# Side-chain swaps in an antibody Fv against a Sphingomonas EthD domain protein

Target, an EthD domain-containing protein from Sphingomonas: MIVSVLYPNHDGAKFDASYYKAKHAELAKEIWQPERVELIEGQAPGGGAAPFALIAHFHFASPESMGQAMANPRIGELQADVPNFTDITPTIMVGRAL

Starting Fv: VH: EVQLVESGGGLVQPGGSLRLSCAASGFTFSDYIMHWVRQATGKGLEWVSGILQFDYPLYPDSVKGRFTISRENAKNSLYLQMNSLRAGDTAVYYCARLLEDPILLPLGMDVWGQGTTVTVSS VL: DIQMTQSPSTLSASVGDRVTITCRASQSLEYILAWYQQKPGKAPKLLIYKDSTLQSGVPSRFSGSGSGTEFTLTISSLQPDDFATYYCKQATPKSTFGQGTKVEIK

Structure prediction before any mutation:
């Protein structure tokens, strides 16, 4: 089970990847306790702006572990931390591996 | 015209079983987390069960092991199987829809059914 | 489970009064506190979510405030339609409702 968090890029967008890796992702690990986390900082192939500033995949071992993460009462803390690293509204997808 | 309609309540003896149903209409049922909430006569609201993404169930200790929440998305229906019923389970049972924003932040139960009455009595 | 505690249990007030109801959480909350109104024989109605955001169709005399472990529902000028029981609950599944506050005519 995977929670994917995507930060769509736009002109004038601000994204602090160092803060995300050091602080926000660590807070998310503490709250959600995923099995594995992938952090992907984007670049366009031609040297222009990437379509996403960052993509994060949070992997959960089972539907049960993801259910517990989504029910965690501290989930509001993740929302509250967003202004500390970006002005981008994330797009979130919940999925499963095929 | 968002609507939830509970059914299946009735009179049952202690130790007995009942299955409650909740029929949903006017929205994409499969997109929403659903809950059961009960209220004994003259008492407050008590959360009884929730069903999360991928049908993951949650229960408080008071009903865990006795109650089972489930859903059939193809039928727009939510269920509560109640076993080993006790006098303390006597209540009106509501089904409710959780309002959630796109970033997975739960907001509150914005749509409720009318309730169905369960009476556990010798 | 998150425990929610309300005060007072019963409140007597007259039309036009300012009414305040307090809700305490067993742990710190952010963005996830909701308030409900319930009249006798009716299902609850969502009033406020995200601590202070009014649900669509709720009159502006209702407001929510607070953060952390303490939250307040305020009715700025009580109307006849506002005599009801009010409940708080944080919005994640495994929390209790507060015990309720019955607002009665004085």
């Amino acid at each position: 089970m995977i929670v994917s968090v995507l930060y769509p890029n736009h002109d004038g967008a601000k994204f602090d990847a160092s803060y995300y890796k050091a602080k926000h992702a660590e807070l998310a690990k503490e709250i959600w306790q995923p099995e594995r986390v992938e952090l992907i900082e984007g670049q366009a192939p031609g040297g222009g702006a990437a379509p996403f500033a960052l993509i994060a995949h949070f992997h959960f071992a089972s539907p049960e572990s993801m259910g517990q993460a989504m029910a965690n009462p501290r989930i509001g803390e993740l929302q509250a931390d967003v202004p500390n690293f970006t002005d981008i509204t994330p797009t979130i997808m919940v999925g499963r591996a095929l | 015209e968002v609507q939830l309609v509970e059914s299946g309540g009735g009179l049952v003896q202690p130790g007995g079983s009942l299955r409650l149903s909740c029929a949903a209409s006017g929205f994409t049922f499969s997109d929403y987390i659903m809950h059961w909430v009960r209220q004994a006569t003259g008492k407050g609201l008590e959360w009884v069960s929730g069903i999360l993404q991928f049908d993951y169930p949650l229960y408080p200790d008071s009903v865990k092991g006795r109650f089972t929440i489930s859903r059939e998305n193809a039928k727009n229906s939510l269920y509560l199987q109640m076993n080993s019923l006790r006098a303390g389970d006597t209540a009106v049972y509501y089904c409710a829809r959780l309002l959630e924003d796109p970033i997975l932040l739960p907001l509150g139960m914005d749509v409720w059914g009318q309730g169905t009455t369960v009476t556990v009595s010798s | 489970d998150i425990q929610m505690t309300q005060s007072p249990s019963t409140l007597s007030a007259s039309v036009g009064d300012r009414v305040t109801i307090t809700c305490r959480a067993s742990q710190s909350l952010e963005y996830i506190l909701a308030w409900y109104q319930q009249k006798p024989g009716k299902a609850p109605k969502l009033l406020i979510y995200k601590d202070s955001t009014l649900q669509s169709g709720v009159p502006s005399r209702f407001s929510g405030s607070g953060s952390g472990t303490e939250f307040t529902l305020t009715i700025s000028s009580l109307q006849p339609d506002d005599f009801a029981t009010y409940y708080c609950k944080q919005a994640t599944p495994k929390s209790t409702f507060g015990q309720g506050t019955k607002v009665e005519i004085k």

Numbering runs sequentially along each chain, without an antibody scheme. Binder residues carry a VH or VL label, and unlabelled residues are the target's.

The site combined helical surface, including Gly67, Ala71, Ile75, Gln79 and Ala80, with strand residues Met1, Ile92 and Val94 and loop residues Pro73 and Pro90. CDR-H2 lay by Gly67 and Val94, CDR-H3 reached from Ile75 to Ile92, and VL covered Ala71, Pro73 and Ala80.

All structures and binding effects here were computed, and none was measured. Each variant was compared with its parent, the best design up to that point.

## 1. VH L58Y, VH I103L and VL L29I

VH Leu58 in CDR-H2 grazed Ala71, VH Ile103 in CDR-H3 packed against Gln79, Pro90 and Ile92, and VL Leu29 in CDR-L1 had no steady contact. The variant's predicted grip on the target tightened greatly, and it became the parent.

VH Tyr58 lay against Gly67 and Ala71 and hydrogen-bonded to the Gly67 backbone. VH Leu103 gave up Ile92, and VL Ile29 brushed Pro73. Elsewhere, VH Leu52 gained Met70, VH Asp101 hydrogen-bonded to Gln79, and VH Phe54 lost Gly95. Glycine leaves its backbone accessible, which plausibly suited tyrosine, but no swap can be credited alone.

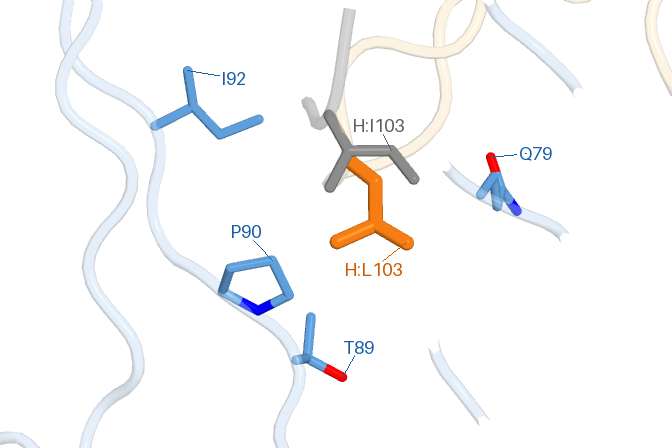
VH I103L beside Gln79, Thr89, Pro90 and Ile92, with the old side chain gray, the new one orange and target residues blue. Only one of the repeated predictions is pictured each time, with dashes for its possible hydrogen bonds; the text goes by what most predictions agree on, which may be fewer bonds.

## 2. VH E100Q

VH Glu100 in CDR-H3 made no lasting target contact. When E100Q was introduced, the modelled complex was about as tight, and the parent stayed. Glutamine made no steady contact either, so the charge probably mattered little there.

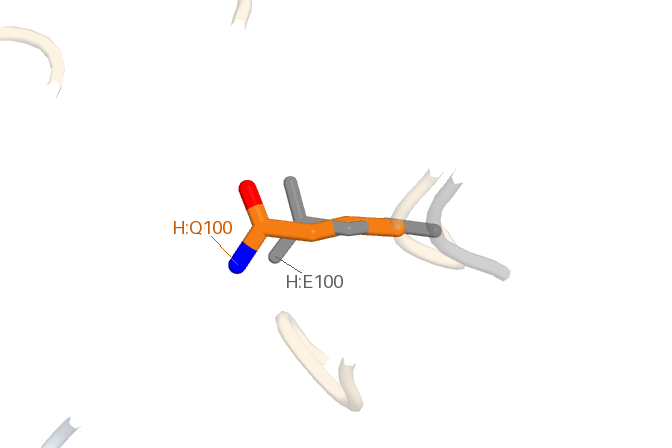
VH E100Q, with no target residue close enough to draw.

## 3. VH L104D

VH Leu104 in CDR-H3 rested on Ile92. In this variant, the binder's predicted hold was weaker, so the swap was dropped. Aspartate still touched Ile92, but a carboxylate beside a hydrocarbon side chain likely sheds water without gaining a polar partner.

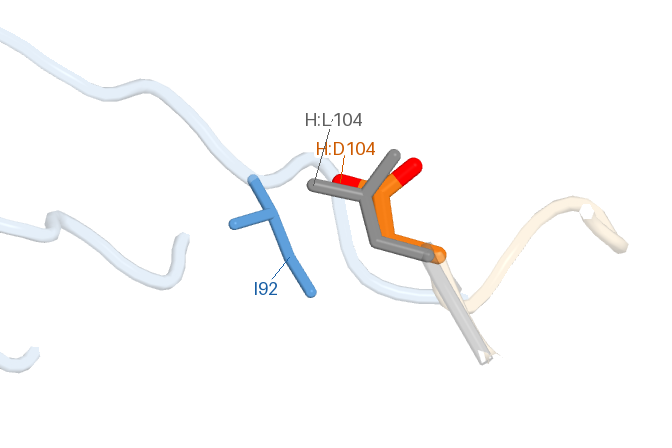
VH L104D next to Ile92.

## 4. VH Y58H, VH L104S and VL I32P

VH Tyr58 hydrogen-bonded to Gly67, VH Leu104 covered Ile92, and VL Ile32 in CDR-L1 met Pro73. With these swaps, predicted affinity fell sharply, and the parent stood. No reliable pose emerged. Shorter side chains may have cost packing, and proline may have bent CDR-L1, but the effects cannot be separated.

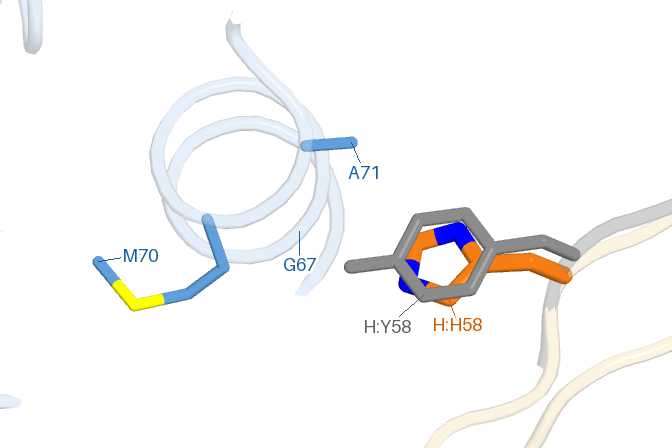
VH Y58H, laid onto the parent's pose, by Gly67, Met70 and Ala71.

## 5. VL Y31H

VL Tyr31 in CDR-L1 lay against Gln79 and Ala80. The variant's computed grip neither tightened nor loosened appreciably, and tyrosine stayed. Histidine kept Ala80 and traded Gln79 for Gly76, suggesting that a smaller ring could cover this helix about equally well.

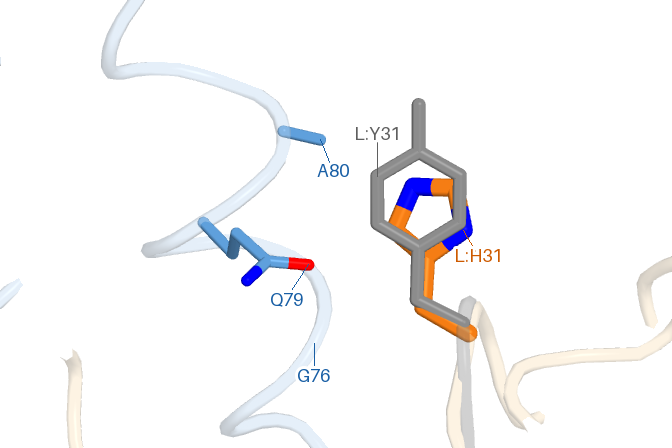
VL Y31H near Gly76, Gln79 and Ala80.

## 6. VL I29W

VL Ile29 only brushed Pro73. When I29W was introduced, the predicted complex was much weaker, and the swap was discarded. The binder had no dependable placement. This position often points inward to support CDR-L1, so a bulky indole may have distorted the loop.

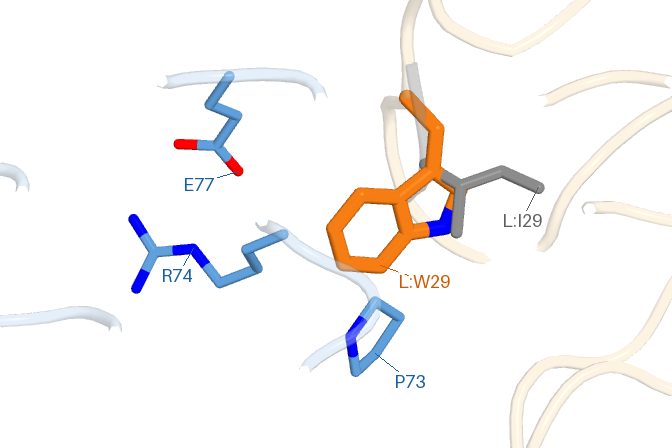
VL I29W with Pro73, Arg74 and Glu77.

## 7. VH Y56F, VH L103G and VL Y31K

VH Tyr56 in CDR-H2 covered Pro63, Glu64 and Gly67, VH Leu103 met Gln79 and Pro90, and VL Tyr31 met Gln79 and Ala80. The variant's predicted hold was far weaker, so nothing carried forward. Its pose was uncertain, leaving the lost hydroxyl, the deleted leucine side chain and the new charge all as suspects.

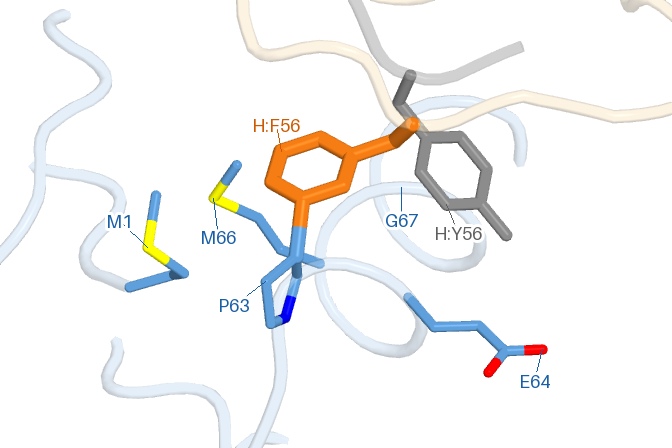
VH Y56F near Met1, Pro63, Glu64, Met66 and Gly67.

## 8. VH L52Y

VH Leu52 in CDR-H2 packed against Met70. With L52Y, computed affinity fell steeply, and leucine stayed. Tyrosine touched both Met66 and Met70, but VH Tyr56 lost Pro63 and VH Asp101 lost its hydrogen bond to Gln79. The larger ring probably pushed other contacts out of place.

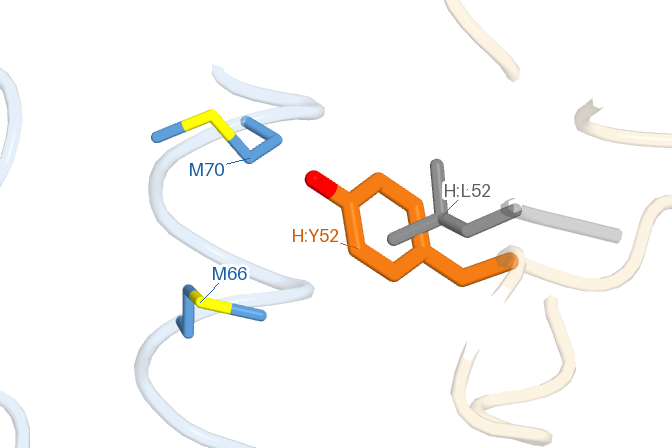
VH L52Y beside Met66 and Met70.

## 9. VH L105G

VH Leu105 in CDR-H3 sat against Ile75 and Gln79. The variant's predicted grip loosened greatly, and it was set aside. No trustworthy pose was found. Glycine presumably left Ile75 less covered while making the loop more flexible.

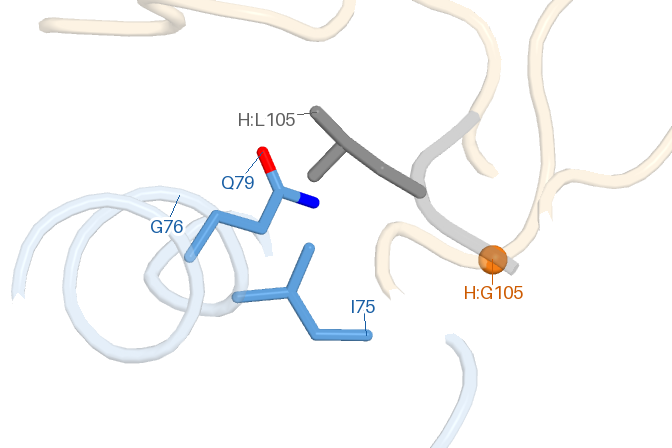
VH L105G by Ile75, Gly76 and Gln79.

## 10. VH D101N

VH Asp101 in CDR-H3 hydrogen-bonded to Gln79. When D101N was introduced, the modelled complex was tighter, and this variant became the parent. Asparagine kept the bond, so the contacts alone do not explain the gain. A neutral amide may have paired with glutamine at a lower desolvation cost.

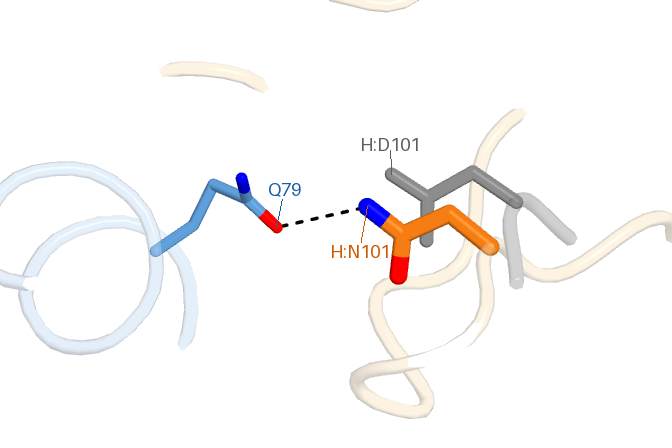
VH D101N next to Gln79.

## 11. VL P93L

VL Pro93 in CDR-L3 rested on Met70 and Ala71. In this variant, the predicted hold was much weaker, and proline stayed.

Leucine touched Met70 and formed a backbone-to-backbone hydrogen bond with it, but the pose shifted. VH Leu52 lost Met70, VH Phe54 lost Met1, and VH Tyr56 lost Glu64. Proline's compact, rigid ring likely helped seat both chains.

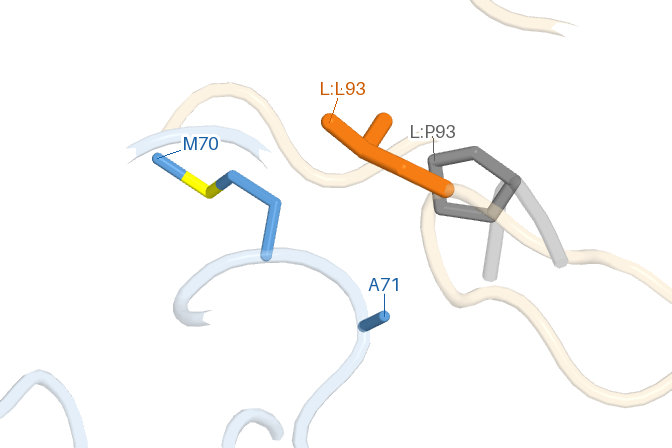
VL P93L against Met70 and Ala71.

## 12. VH Y56K

VH Tyr56 spanned Pro63, Glu64 and Gly67. With Y56K, predicted affinity dropped sharply, and the parent was kept. The model gave no convincing pose. Although lysine could in principle pair with Glu64, its flexible chain was probably a poor substitute for a flat ring.

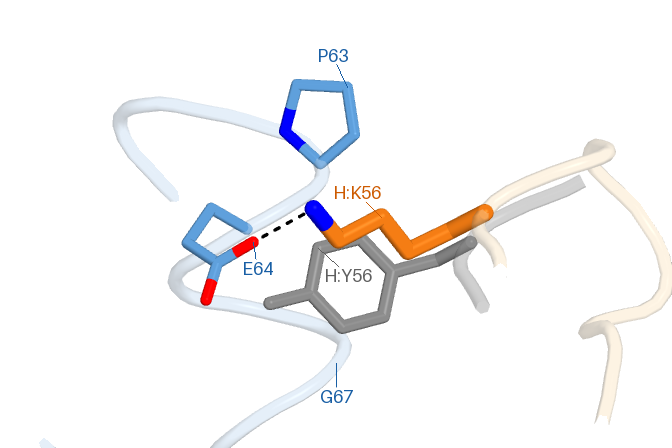
VH Y56K by Pro63, Glu64 and Gly67.

## 13. VH Y56F, VH L105H and VL I29Y

VH Tyr56 lay over Pro63, Glu64 and Gly67, VH Leu105 met Ile75 and Gln79, and VL Ile29 grazed Pro73. The variant's computed grip loosened greatly, so it was dropped. Its placement was unresolved. Two swaps hit positions already sensitive to single changes, so VH Y56F need not have been responsible.

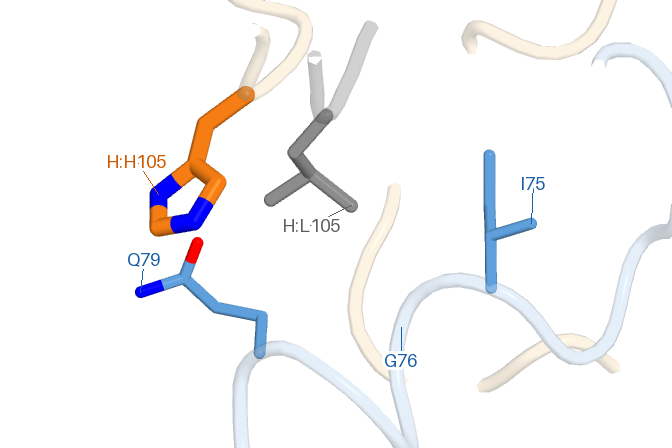
VH L105H, overlaid on the parent's pose, near Ile75, Gly76 and Gln79.

## 14. VH L105E

VH Leu105 contacted Ile75 and Gln79. When L105E was introduced, the predicted complex was far weaker, and leucine stayed. Glutamate touched Gly76 and Gln79 but left Ile75, while VL Tyr31 picked up Gly76. Together with the glycine result, this suggests that nonpolar packing on Ile75 mattered.

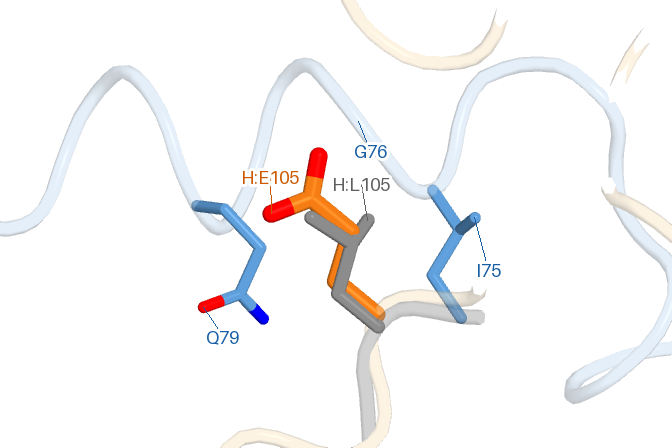
VH L105E beside Ile75, Gly76 and Gln79.

## 15. VH Y56F, VH L103I and VL P93V

VH Tyr56 covered Pro63, Glu64 and Gly67, VH Leu103 met Gln79 and Pro90, and VL Pro93 met Met70 and Ala71. The variant's modelled hold was much weaker, and the parent remained.

VH Phe56 kept the same partners, VH Ile103 added Ile92, and VL Val93 lost Met70. These modest changes hardly explain so large a drop. Removing proline is a plausible cause given VL P93L, but was not isolated here.

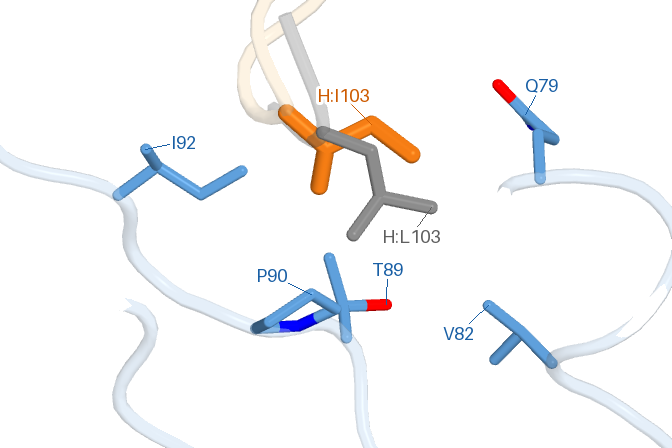
VH L103I among Gln79, Val82, Thr89, Pro90 and Ile92.

## 16. VH L52D, VH L104V and VH L107G

VH Leu52 touched Met70 and VH Leu104 touched Ile92, while VH Leu107 in CDR-H3 had no steady partner. With these swaps, predicted affinity fell, and none was kept.

VH Asp52 and VH Gly107 made no stable contact, and VH Val104 only skimmed Thr89. VH Phe54 traded Met1 for Ile92 and VL Tyr31 gained Gly76, but VH Asn101 and VH Leu103 both lost Gln79. Reduced nonpolar packing and that loss may have shared the blame.

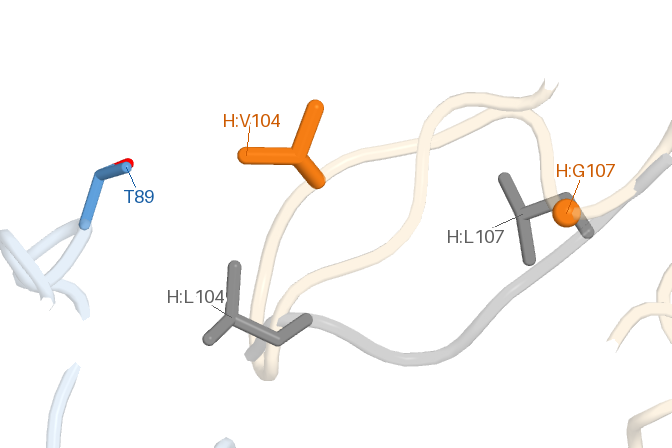
VH L104V and VH L107G with Thr89, the parent laid onto the variant's pose.

## 17. VH Y58M, VH L105P and VL Y31R

VH Tyr58 hydrogen-bonded to Gly67, VH Leu105 covered Ile75 and Gln79, and VL Tyr31 lay on Gln79 and Ala80. The variant's predicted grip loosened severely, and it was discarded. No credible pose was obtained. Methionine lacks tyrosine's hydroxyl and proline constrains the backbone, though losing VH Leu105 might have sufficed.

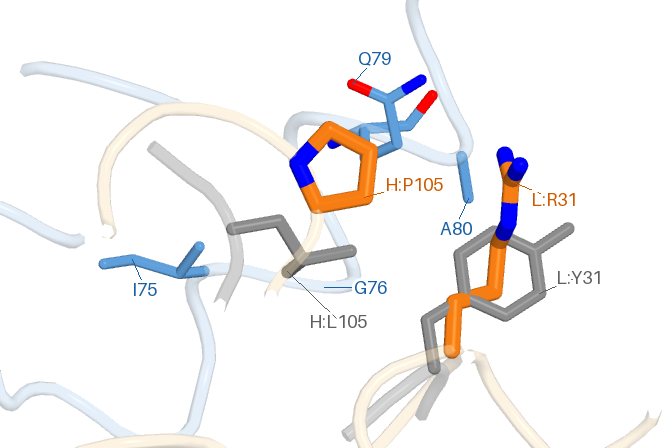
VL Y31R and VH L105P near Ile75, Gly76, Gln79 and Ala80.

## 18. VL Q27L

VL Gln27 in CDR-L1 made glancing contact with Pro73. When Q27L was introduced, the computed complex was essentially no different, and glutamine stayed. Leucine found no steady partner, as might be expected at the rim of the site.

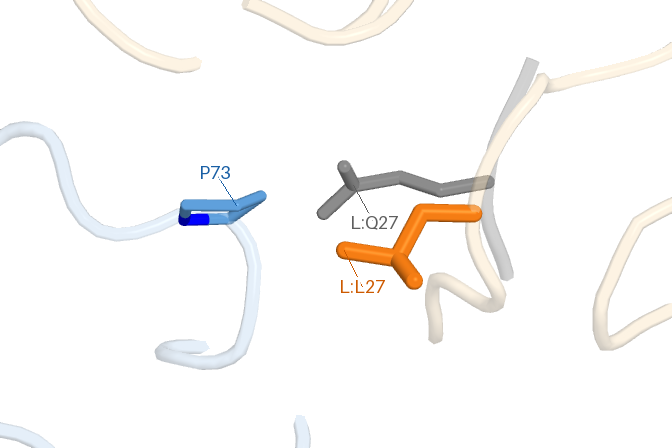
VL Q27L near Pro73.

## What the predictions favor

The best design was variant 10, carrying VH L58Y, VH D101N, VH I103L and VL L29I. It had a confidently modelled interface and was predicted to bind far better than the starting Fv.

Final Fv: VH: EVQLVESGGGLVQPGGSLRLSCAASGFTFSDYIMHWVRQATGKGLEWVSGILQFDYPYYPDSVKGRFTISRENAKNSLYLQMNSLRAGDTAVYYCARLLENPLLLPLGMDVWGQGTTVTVSS VL: DIQMTQSPSTLSASVGDRVTITCRASQSIEYILAWYQQKPGKAPKLLIYKDSTLQSGVPSRFSGSGSGTEFTLTISSLQPDDFATYYCKQATPKSTFGQGTKVEIK

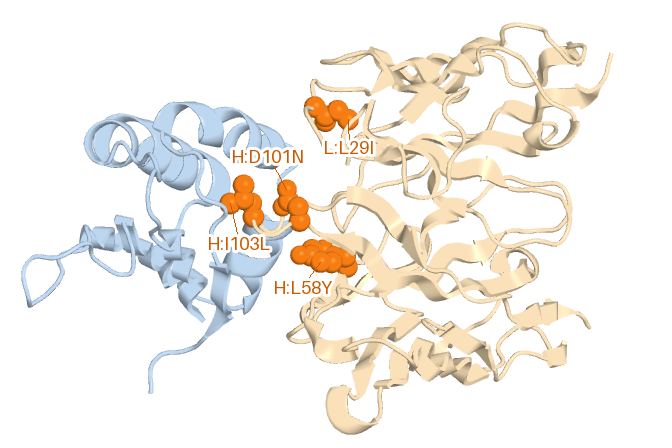
The final complex, with the target pale blue, the binder pale orange and side chains differing from the start as orange spheres.

The predictions favor close, mostly nonpolar packing. In CDR-H3, that means leucine at VH 105 against Ile75 and a hydrophobic side chain at VH 104 against Ile92. Beside them, Gln79 is better served by a neutral amide at VH 101 than by a carboxylate.

In CDR-H2, they favor a leucine-sized residue at VH 52 on Met70 and a ring at VH 56 over Pro63 to Gly67. VH Tyr58, with its hydrogen bond to Gly67, belongs to the favored set with VH Leu103 and VL Ile29, although their separate contributions are unknown. VH Phe54 covers Met1 and Val94 but was never varied.

In VL, they favor proline at 93 against Met70 and Ala71, and accept tyrosine or histidine at 31 over Ala80. VH 100 and VL 27 each tolerated the swap tried. The changes to avoid are acids at VH 104 or 105, glycine at VH 105, lysine at VH 56, bulky rings at VH 52 or VL 29, and trading VL Pro93 for a new contact that unseats the rest of the interface.